User: How can an antibody grip a site that mixes acidic side chains, exposed backbone and hydrophobic patches? The target is an MmgE/PrpD family protein from Mastigocoleus sp. MO_188.B34.

Target sequence: MNNEFTEWSQSLAEQAQKEVQQEIAMHKLNGQPIFYEEDNMLIMENPDGKRFEYRLEDGKVQIIRELDK

Starting Fv: VH: EVQLVESGGGLVQPGKSLKLSCEASGFIFGIFGMHWVRQAPGRGLESVAYINYDGSSTKYADAVKGRFTVSRDNAKNLLFLQMNILKSEDTAMYYCARITTQSSYWGQGTMVTVSS VL: DIQMTQSPSSLPASLGDRVTINCQASQDIGDRLNWYQQKPGKAPKLLIYYADKLDDGVPSRFSGSGSGRDSSFTISSLESEDIGSYYCQQVDKSLVTFGPGTKLEIK

Structure prediction before any mutation:
Amino acid sequence: MNNEFTEWSQSLAEQAQKEVQQEIAMHKLNGQPIFYEEDNMLIMENPDGKRFEYRLEDGKVQIIRELDK
Amino acid sequence: EVQLVESGGGLVQPGKSLKLSCEASGFIFGIFGMHWVRQAPGRGLESVAYINYDGSSTKYADAVKGRFTVSRDNAKNLLFLQMNILKSEDTAMYYCARITTQSSYWGQGTMVTVSS
Amino acid sequence: DIQMTQSPSSLPASLGDRVTINCQASQDIGDRLNWYQQKPGKAPKLLIYYADKLDDGVPSRFSGSGSGRDSSFTISSLESEDIGSYYCQQVDKSLVTFGPGTKLEIK
Repeated sequence: MNNEFTEWSQSLAEQAQKEVQQEIAMHKLNGQPIFYEEDNMLIMENPDGKRFEYRLEDGKVQIIRELDK
Repeated sequence: EVQLVESGGGLVQPGKSLKLSCEASGFIFGIFGMHWVRQAPGRGLESVAYINYDGSSTKYADAVKGRFTVSRDNAKNLLFLQMNILKSEDTAMYYCARITTQSSYWGQGTMVTVSS
Repeated sequence: DIQMTQSPSSLPASLGDRVTINCQASQDIGDRLNWYQQKPGKAPKLLIYYADKLDDGVPSRFSGSGSGRDSSFTISSLESEDIGSYYCQQVDKSLVTFGPGTKLEIK
């Protein structure tokens, strides 16, 4: 039961991750950044792979700092 | 507006299991990591678990490793905490939270009481 | 795991007092430190993020300072609505950790 549930949940997560990877590729082809949170930090990633910590202020992206990787 | 609503708390006997749920709304759930934080009556705040935005990475406090499992269903905006082999020291208010370096949103909590 | 300590654990104070709470991390966490206020029966409320930035709507009598391992939190002039518990929290690592708390009470 737990192994079957875990495998089913992992299959759903893998499908969702494939869809996210395709969306990332489309954003890079369109020259658009992507936005996500990693380890409590809000991240904007440009098509060139540079990553920045950001904050939303009144619906606008404000860059706080560039991240090393 | 960001809203987090926990459910699934209650009175359980030691050694038994309980599954908590948290329903999220008002933000894009699938791009944020999520946290479970607990507070025993009269005690301080204690982090329980973290799960990253796509569920591929989890972290647990030492006190719950091997007994608790955090998971999420991004299609349904749900966060879960499966609690197995419950002990009296697990008695606490359990909060669902979205915590970042810049913001913090918490539910009102769901109470778990582990008592014989 | 990053351990957080906090002093004092209990702080009796009078209205109008300047109140300071100290927080120390077991390792360098940079500026990735939050301060929370918690009222009995309520979820914690974020007051300060990035060690010294006030969250929206937080009164200016609250302030924070510090970086690395040592941080502090100050209420410049205590008001009756400030009674409650205060926690520091590191957010440098994915599993966040909290200080043990400071209970602020009116004498």

Expert: It must match charges and replace the hydrogen bonds lost with displaced water. Nothing here has been made or assayed; structures and outcomes alike are computed. Numbering is sequential along each chain. Binder residues are marked VH or VL, and unmarked ones are the target's.

User: How does VH glycine 33 to threonine change affinity?

Expert: It is predicted to lower it. VH Gly33 hydrogen-bonds to Glu37 through its backbone, while the variant cannot be placed reliably. A branched side chain may not fit there.

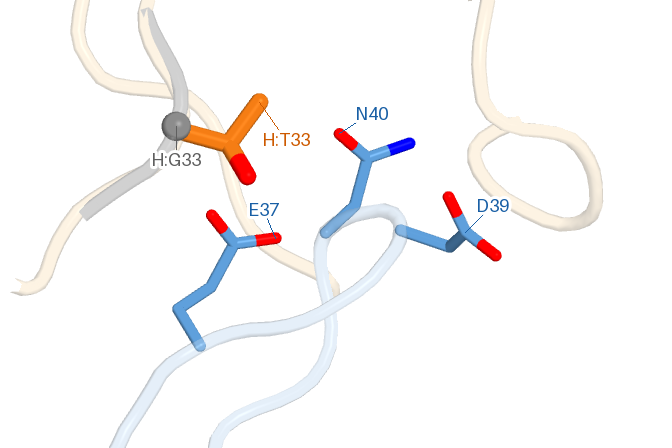
VH glycine 33 to threonine, overlaid on the earlier pose near Glu37, Asp39 and Asn40, with old side chains gray, new ones orange and target residues blue. Throughout, dashed lines are the polar contacts of just the one model drawn; the text counts only contacts that most of the models share.

User: How does VH threonine 101 to asparagine, with VL arginine 32 to isoleucine, fare against the incumbent, our best design so far?

Expert: About equally, by prediction. VH Asn101 keeps threonine's bonds to the Asn40 backbone and Glu53. VL Ile32 removes a positive charge near Arg65 but finds no lasting contact. The starting design stays.

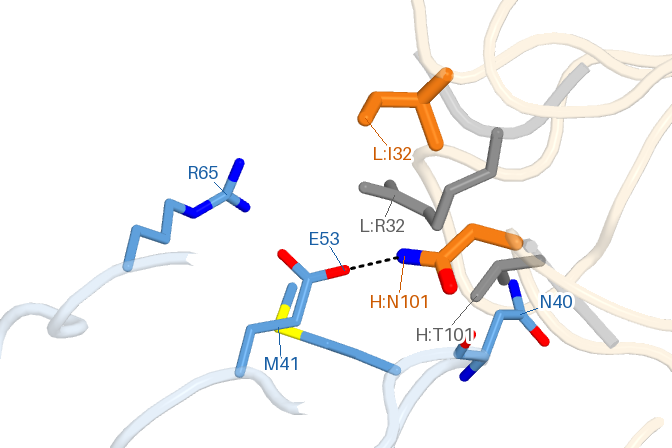
VH threonine 101 to asparagine and VL arginine 32 to isoleucine, with Asn40, Glu53 and Arg65.

User: Does the antibody bind better with VH phenylalanine 29 to tyrosine and VH threonine 101 to phenylalanine?

Expert: Yes, in the model, and both mutations carry forward. VH Phe101, in CDR-H3, keeps the backbone bond to Asn40 and trades the Glu53 hydrogen bond for packing against Asn40, Met41 and Glu53. VH 29 goes from no stable contact to grazing Gln17. The ring's extra buried surface plausibly helps, though neither mutation is isolated.

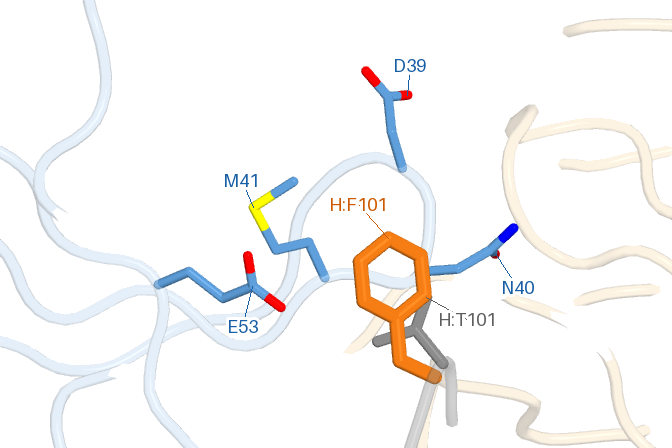
VH threonine 101 to phenylalanine, with Asn40, Met41 and Glu53.

User: How would VL valine 91 to histidine change engagement?

Expert: It is expected to weaken it greatly. The valine's backbone bonds to Asn40; with histidine, no dependable pose emerges. The ring may crowd that target loop.

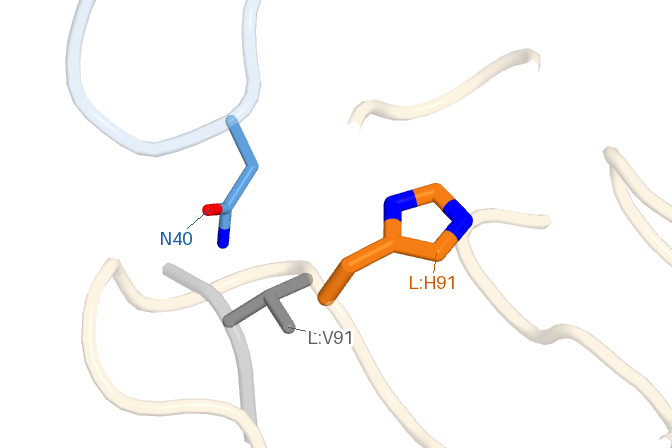
VL valine 91 to histidine, with Asn40.

User: What do VH isoleucine 31 to lysine and VH tyrosine 50 to histidine do to affinity?

Expert: They probably raise it, by prediction, and this pair joins the incumbent. VH Lys31, in CDR-H1, loses isoleucine's Trp8 contact, retains Tyr36 packing and the Glu37 backbone bond, and adds a hydrogen bond to the Phe35 backbone. VH His50 gives up bonds to Glu37 and Asp39, only brushing Asp39 and Asn40. Lysine's long, polar-tipped chain may suit this strand, but the credit cannot be divided.

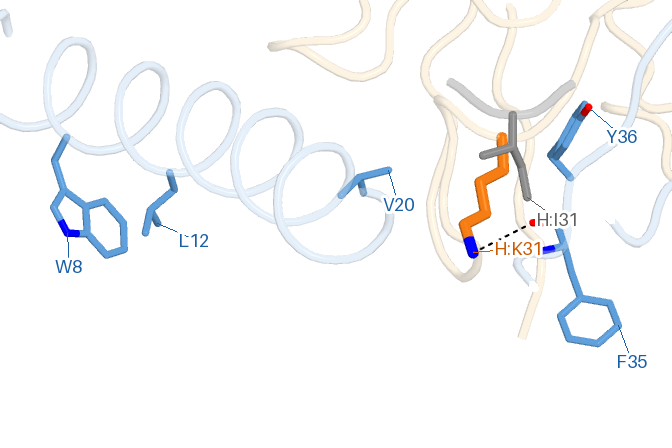
VH isoleucine 31 to lysine, with Trp8, Phe35 and Tyr36.

User: How does VH isoleucine 99 to alanine, with VL serine 94 to aspartate, compare?

Expert: It is predicted to fare far worse, with no trustworthy pose. VH Ile99 only skims Asn40, while VL Ser94 rests against Asp39 and bonds to Asn40 through its backbone. Aspartate could repel Asp39, or alanine could undermine CDR-H3.

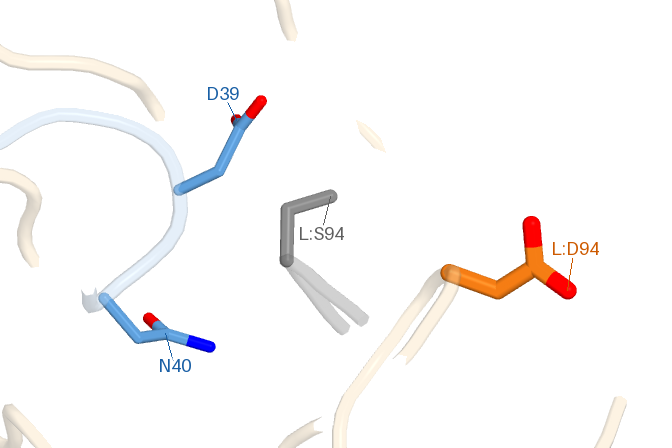
VL serine 94 to aspartate, overlaid on the earlier pose beside Asp39 and Asn40.

User: Is binding better with VH tyrosine 53 to arginine?

Expert: Yes, predicted binding improves, and the arginine is kept. The tyrosine, in CDR-H2, scarcely reaches Glu37 and Glu38. Arginine lies against Tyr36, hydrogen-bonds to the Glu37 backbone and forms a salt bridge with Glu38. Its reach and charge appear well matched to this acidic stretch.

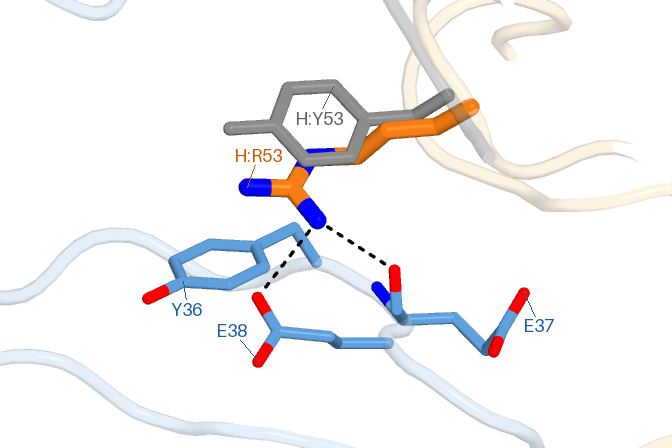
VH tyrosine 53 to arginine, with Tyr36, Glu37 and Glu38.

User: How would VH arginine 53 to proline and VH threonine 100 to tyrosine affect engagement?

Expert: Modelled engagement weakens sharply, and the pose becomes uncertain. Proline cannot supply arginine's hydrogen bond or salt bridge, and tyrosine may be too large where threonine meets Leu42. Either could be responsible.

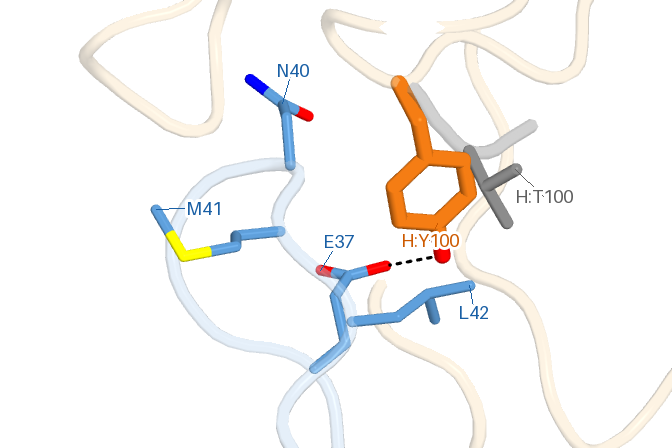
VH threonine 100 to tyrosine, with Glu37, Asn40 and Leu42.

User: How does VH glutamine 102 to glycine alter affinity?

Expert: Predicted affinity drops steeply. The glutamine lies along Arg55 and Leu56 and hydrogen-bonds to the Leu56 backbone. Glycine holds no contact and may also loosen CDR-H3.

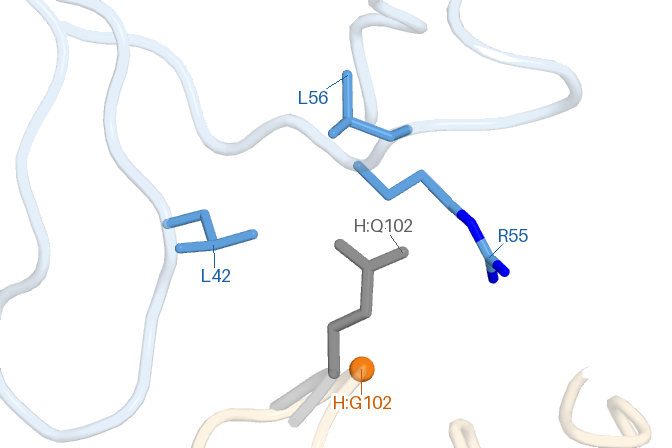
VH glutamine 102 to glycine, with Leu42, Arg55 and Leu56.

User: How does the trial of VH phenylalanine 32 to leucine and VL tyrosine 49 to arginine fare?

Expert: Far worse, according to the prediction. VH Leu32 still sits against Glu37, but VL Arg49 loses tyrosine's light contact with Arg55 and Leu56. The VH Arg53 salt bridge and the VL Ser94 bond to Asn40 also vanish, suggesting a wider disturbance.

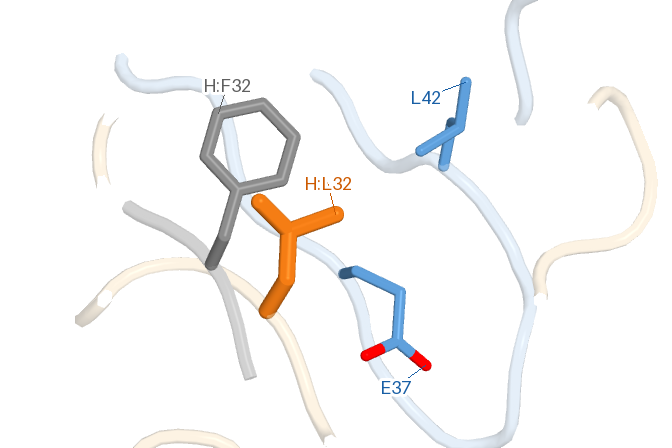
VH phenylalanine 32 to leucine, with Glu37 and Leu42.

User: Does it bind better with VH lysine 31 to tyrosine and VH arginine 53 to tyrosine?

Expert: No, it is expected to bind much worse. In the incumbent, VH Lys31 also pairs with Glu23, so two salt bridges are lost. The pose shifts, with VH Tyr31 against Phe35 and VH Tyr53 against Val20, Tyr36 and Glu37. Aromatic packing seems a poor substitute for these charges.

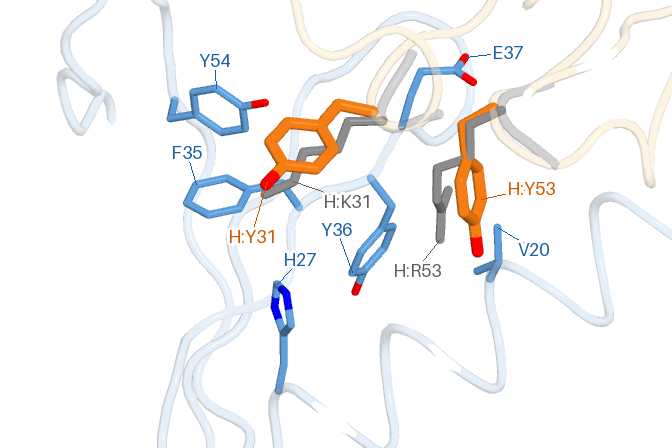
VH lysine 31 and arginine 53 each to tyrosine, with the old binder overlaid on the new pose near Val20, Phe35, Tyr36 and Glu37.

User: What would VH glycine 33 to aspartate do to engagement?

Expert: It would weaken it severely, in the model. Aspartate keeps the Glu37 bond and adds bonds to the Asp39 and Asn40 backbone, but brings negative charge beside Glu37 and Asp39. Repulsion in a tight space probably outweighs the gains.

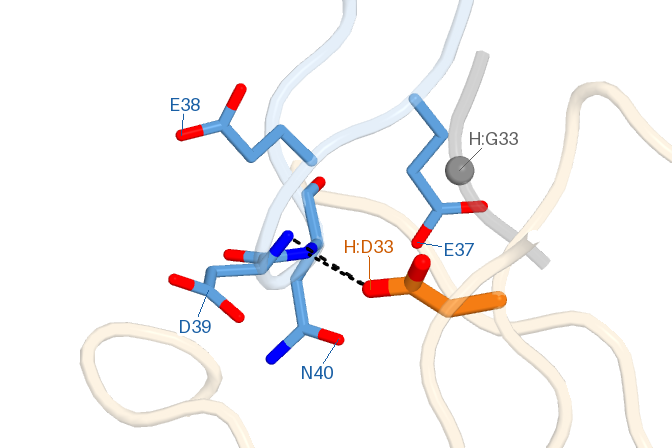
VH glycine 33 to aspartate, with Glu37, Asp39 and Asn40.

User: How do VH threonine 100 to serine and VL lysine 93 to phenylalanine change affinity?

Expert: Predicted affinity is about unchanged, so the incumbent stays. VH Ser100 still touches Leu42. VL 93 bonds to Asn40 through its backbone both before and after, which may explain the tolerance.

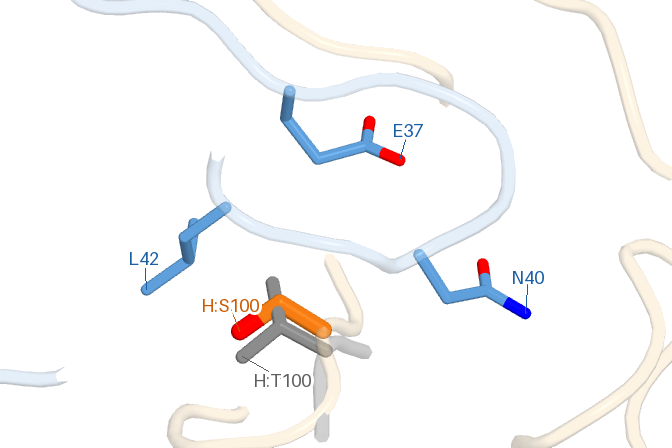
VH threonine 100 to serine, with Glu37, Asn40 and Leu42.

User: How does VH phenylalanine 101 to tyrosine compare with the incumbent?

Expert: The two are predicted to fare about equally, and phenylalanine remains. Both rings meet Asn40, Met41 and Glu53, with the backbone bond intact. The hydroxyl adds no evident interaction.

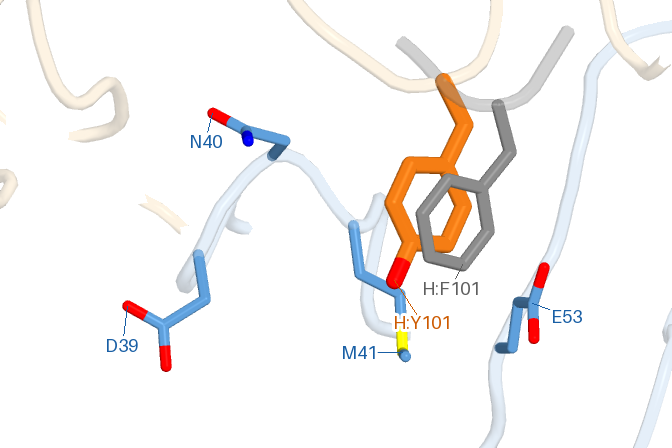
VH phenylalanine 101 to tyrosine, with Asn40, Met41 and Glu53.

User: Do VH isoleucine 99 to lysine and VL tyrosine 49 to isoleucine improve binding?

Expert: No, computed binding is far worse. Both positions contact the target only faintly before and after, so their own contacts explain little. VH Gln102 loses its Leu56 packing and VL Ser94 its Asn40 bond, hinting that the original residues support nearby loops.

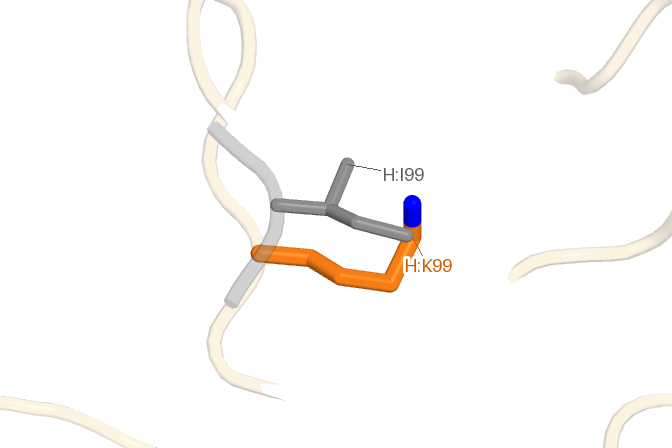
VH isoleucine 99 to lysine, with no target residue near enough to draw.

User: How would VH glycine 33 to serine and VH arginine 53 to lysine change engagement?

Expert: They are predicted to weaken it. VH Ser33 adds a second bond to Glu37, but VH Lys53 retains only the Tyr36 contact, losing the Glu37 bond and Glu38 salt bridge. Arginine's broad guanidinium group may matter, though serine could also cost something.

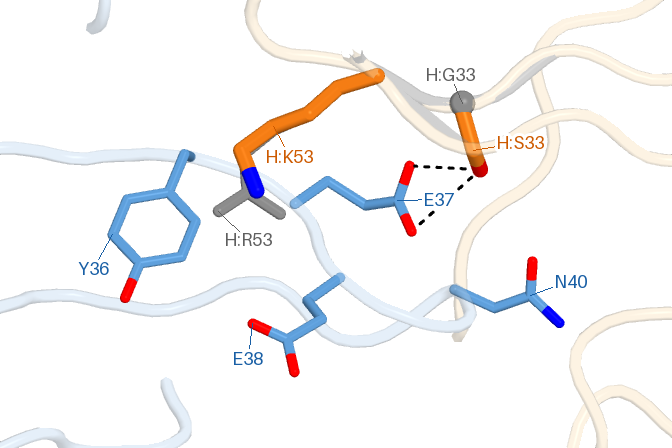
VH arginine 53 to lysine and VH glycine 33 to serine, with the old binder overlaid on the new pose near Tyr36, Glu37 and Glu38.

User: Which design is best overall?

Expert: The one carrying VH Tyr29, Lys31, His50, Arg53 and Phe101. It is predicted to bind far better than the start, and its modelled interface is confident.

Final Fv: VH: EVQLVESGGGLVQPGKSLKLSCEASGFIYGKFGMHWVRQAPGRGLESVAHINRDGSSTKYADAVKGRFTVSRDNAKNLLFLQMNILKSEDTAMYYCARITFQSSYWGQGTMVTVSS VL: DIQMTQSPSSLPASLGDRVTINCQASQDIGDRLNWYQQKPGKAPKLLIYYADKLDDGVPSRFSGSGSGRDSSFTISSLESEDIGSYYCQQVDKSLVTFGPGTKLEIK

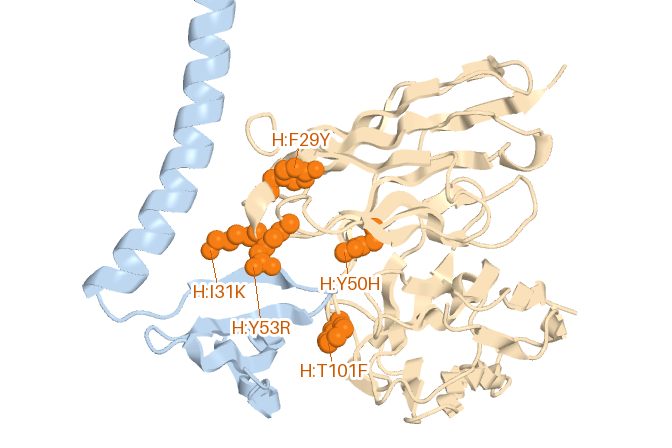
The whole final complex, with the target pale blue, the binder pale orange and the mutated side chains as orange spheres.

User: What does this target want from a binder?

Expert: The predictions favor backbone bonds to Glu37 from VH 31 and 33, and to Asn40 from VH 101 and VL 91, 93 and 94. Around these, they favor positive side chains facing the acids: VH Arg53 at Glu38, the only gain traced to a single mutation, and probably VH Lys31 at Glu23. They also favor an aromatic ring at VH 101 against Met41, glutamine at VH 102 reaching Leu56, glycine at VH 33, and compact residues at VH 100 and VL 91.

They disfavor negative charge near Glu37 and Asp39, and bulk beside the Asn40 loop at VH 33 or VL 91. Replacing VH Ile99 or VL Tyr49 also looks risky despite their faint contacts, although those mutations appear only in pairs.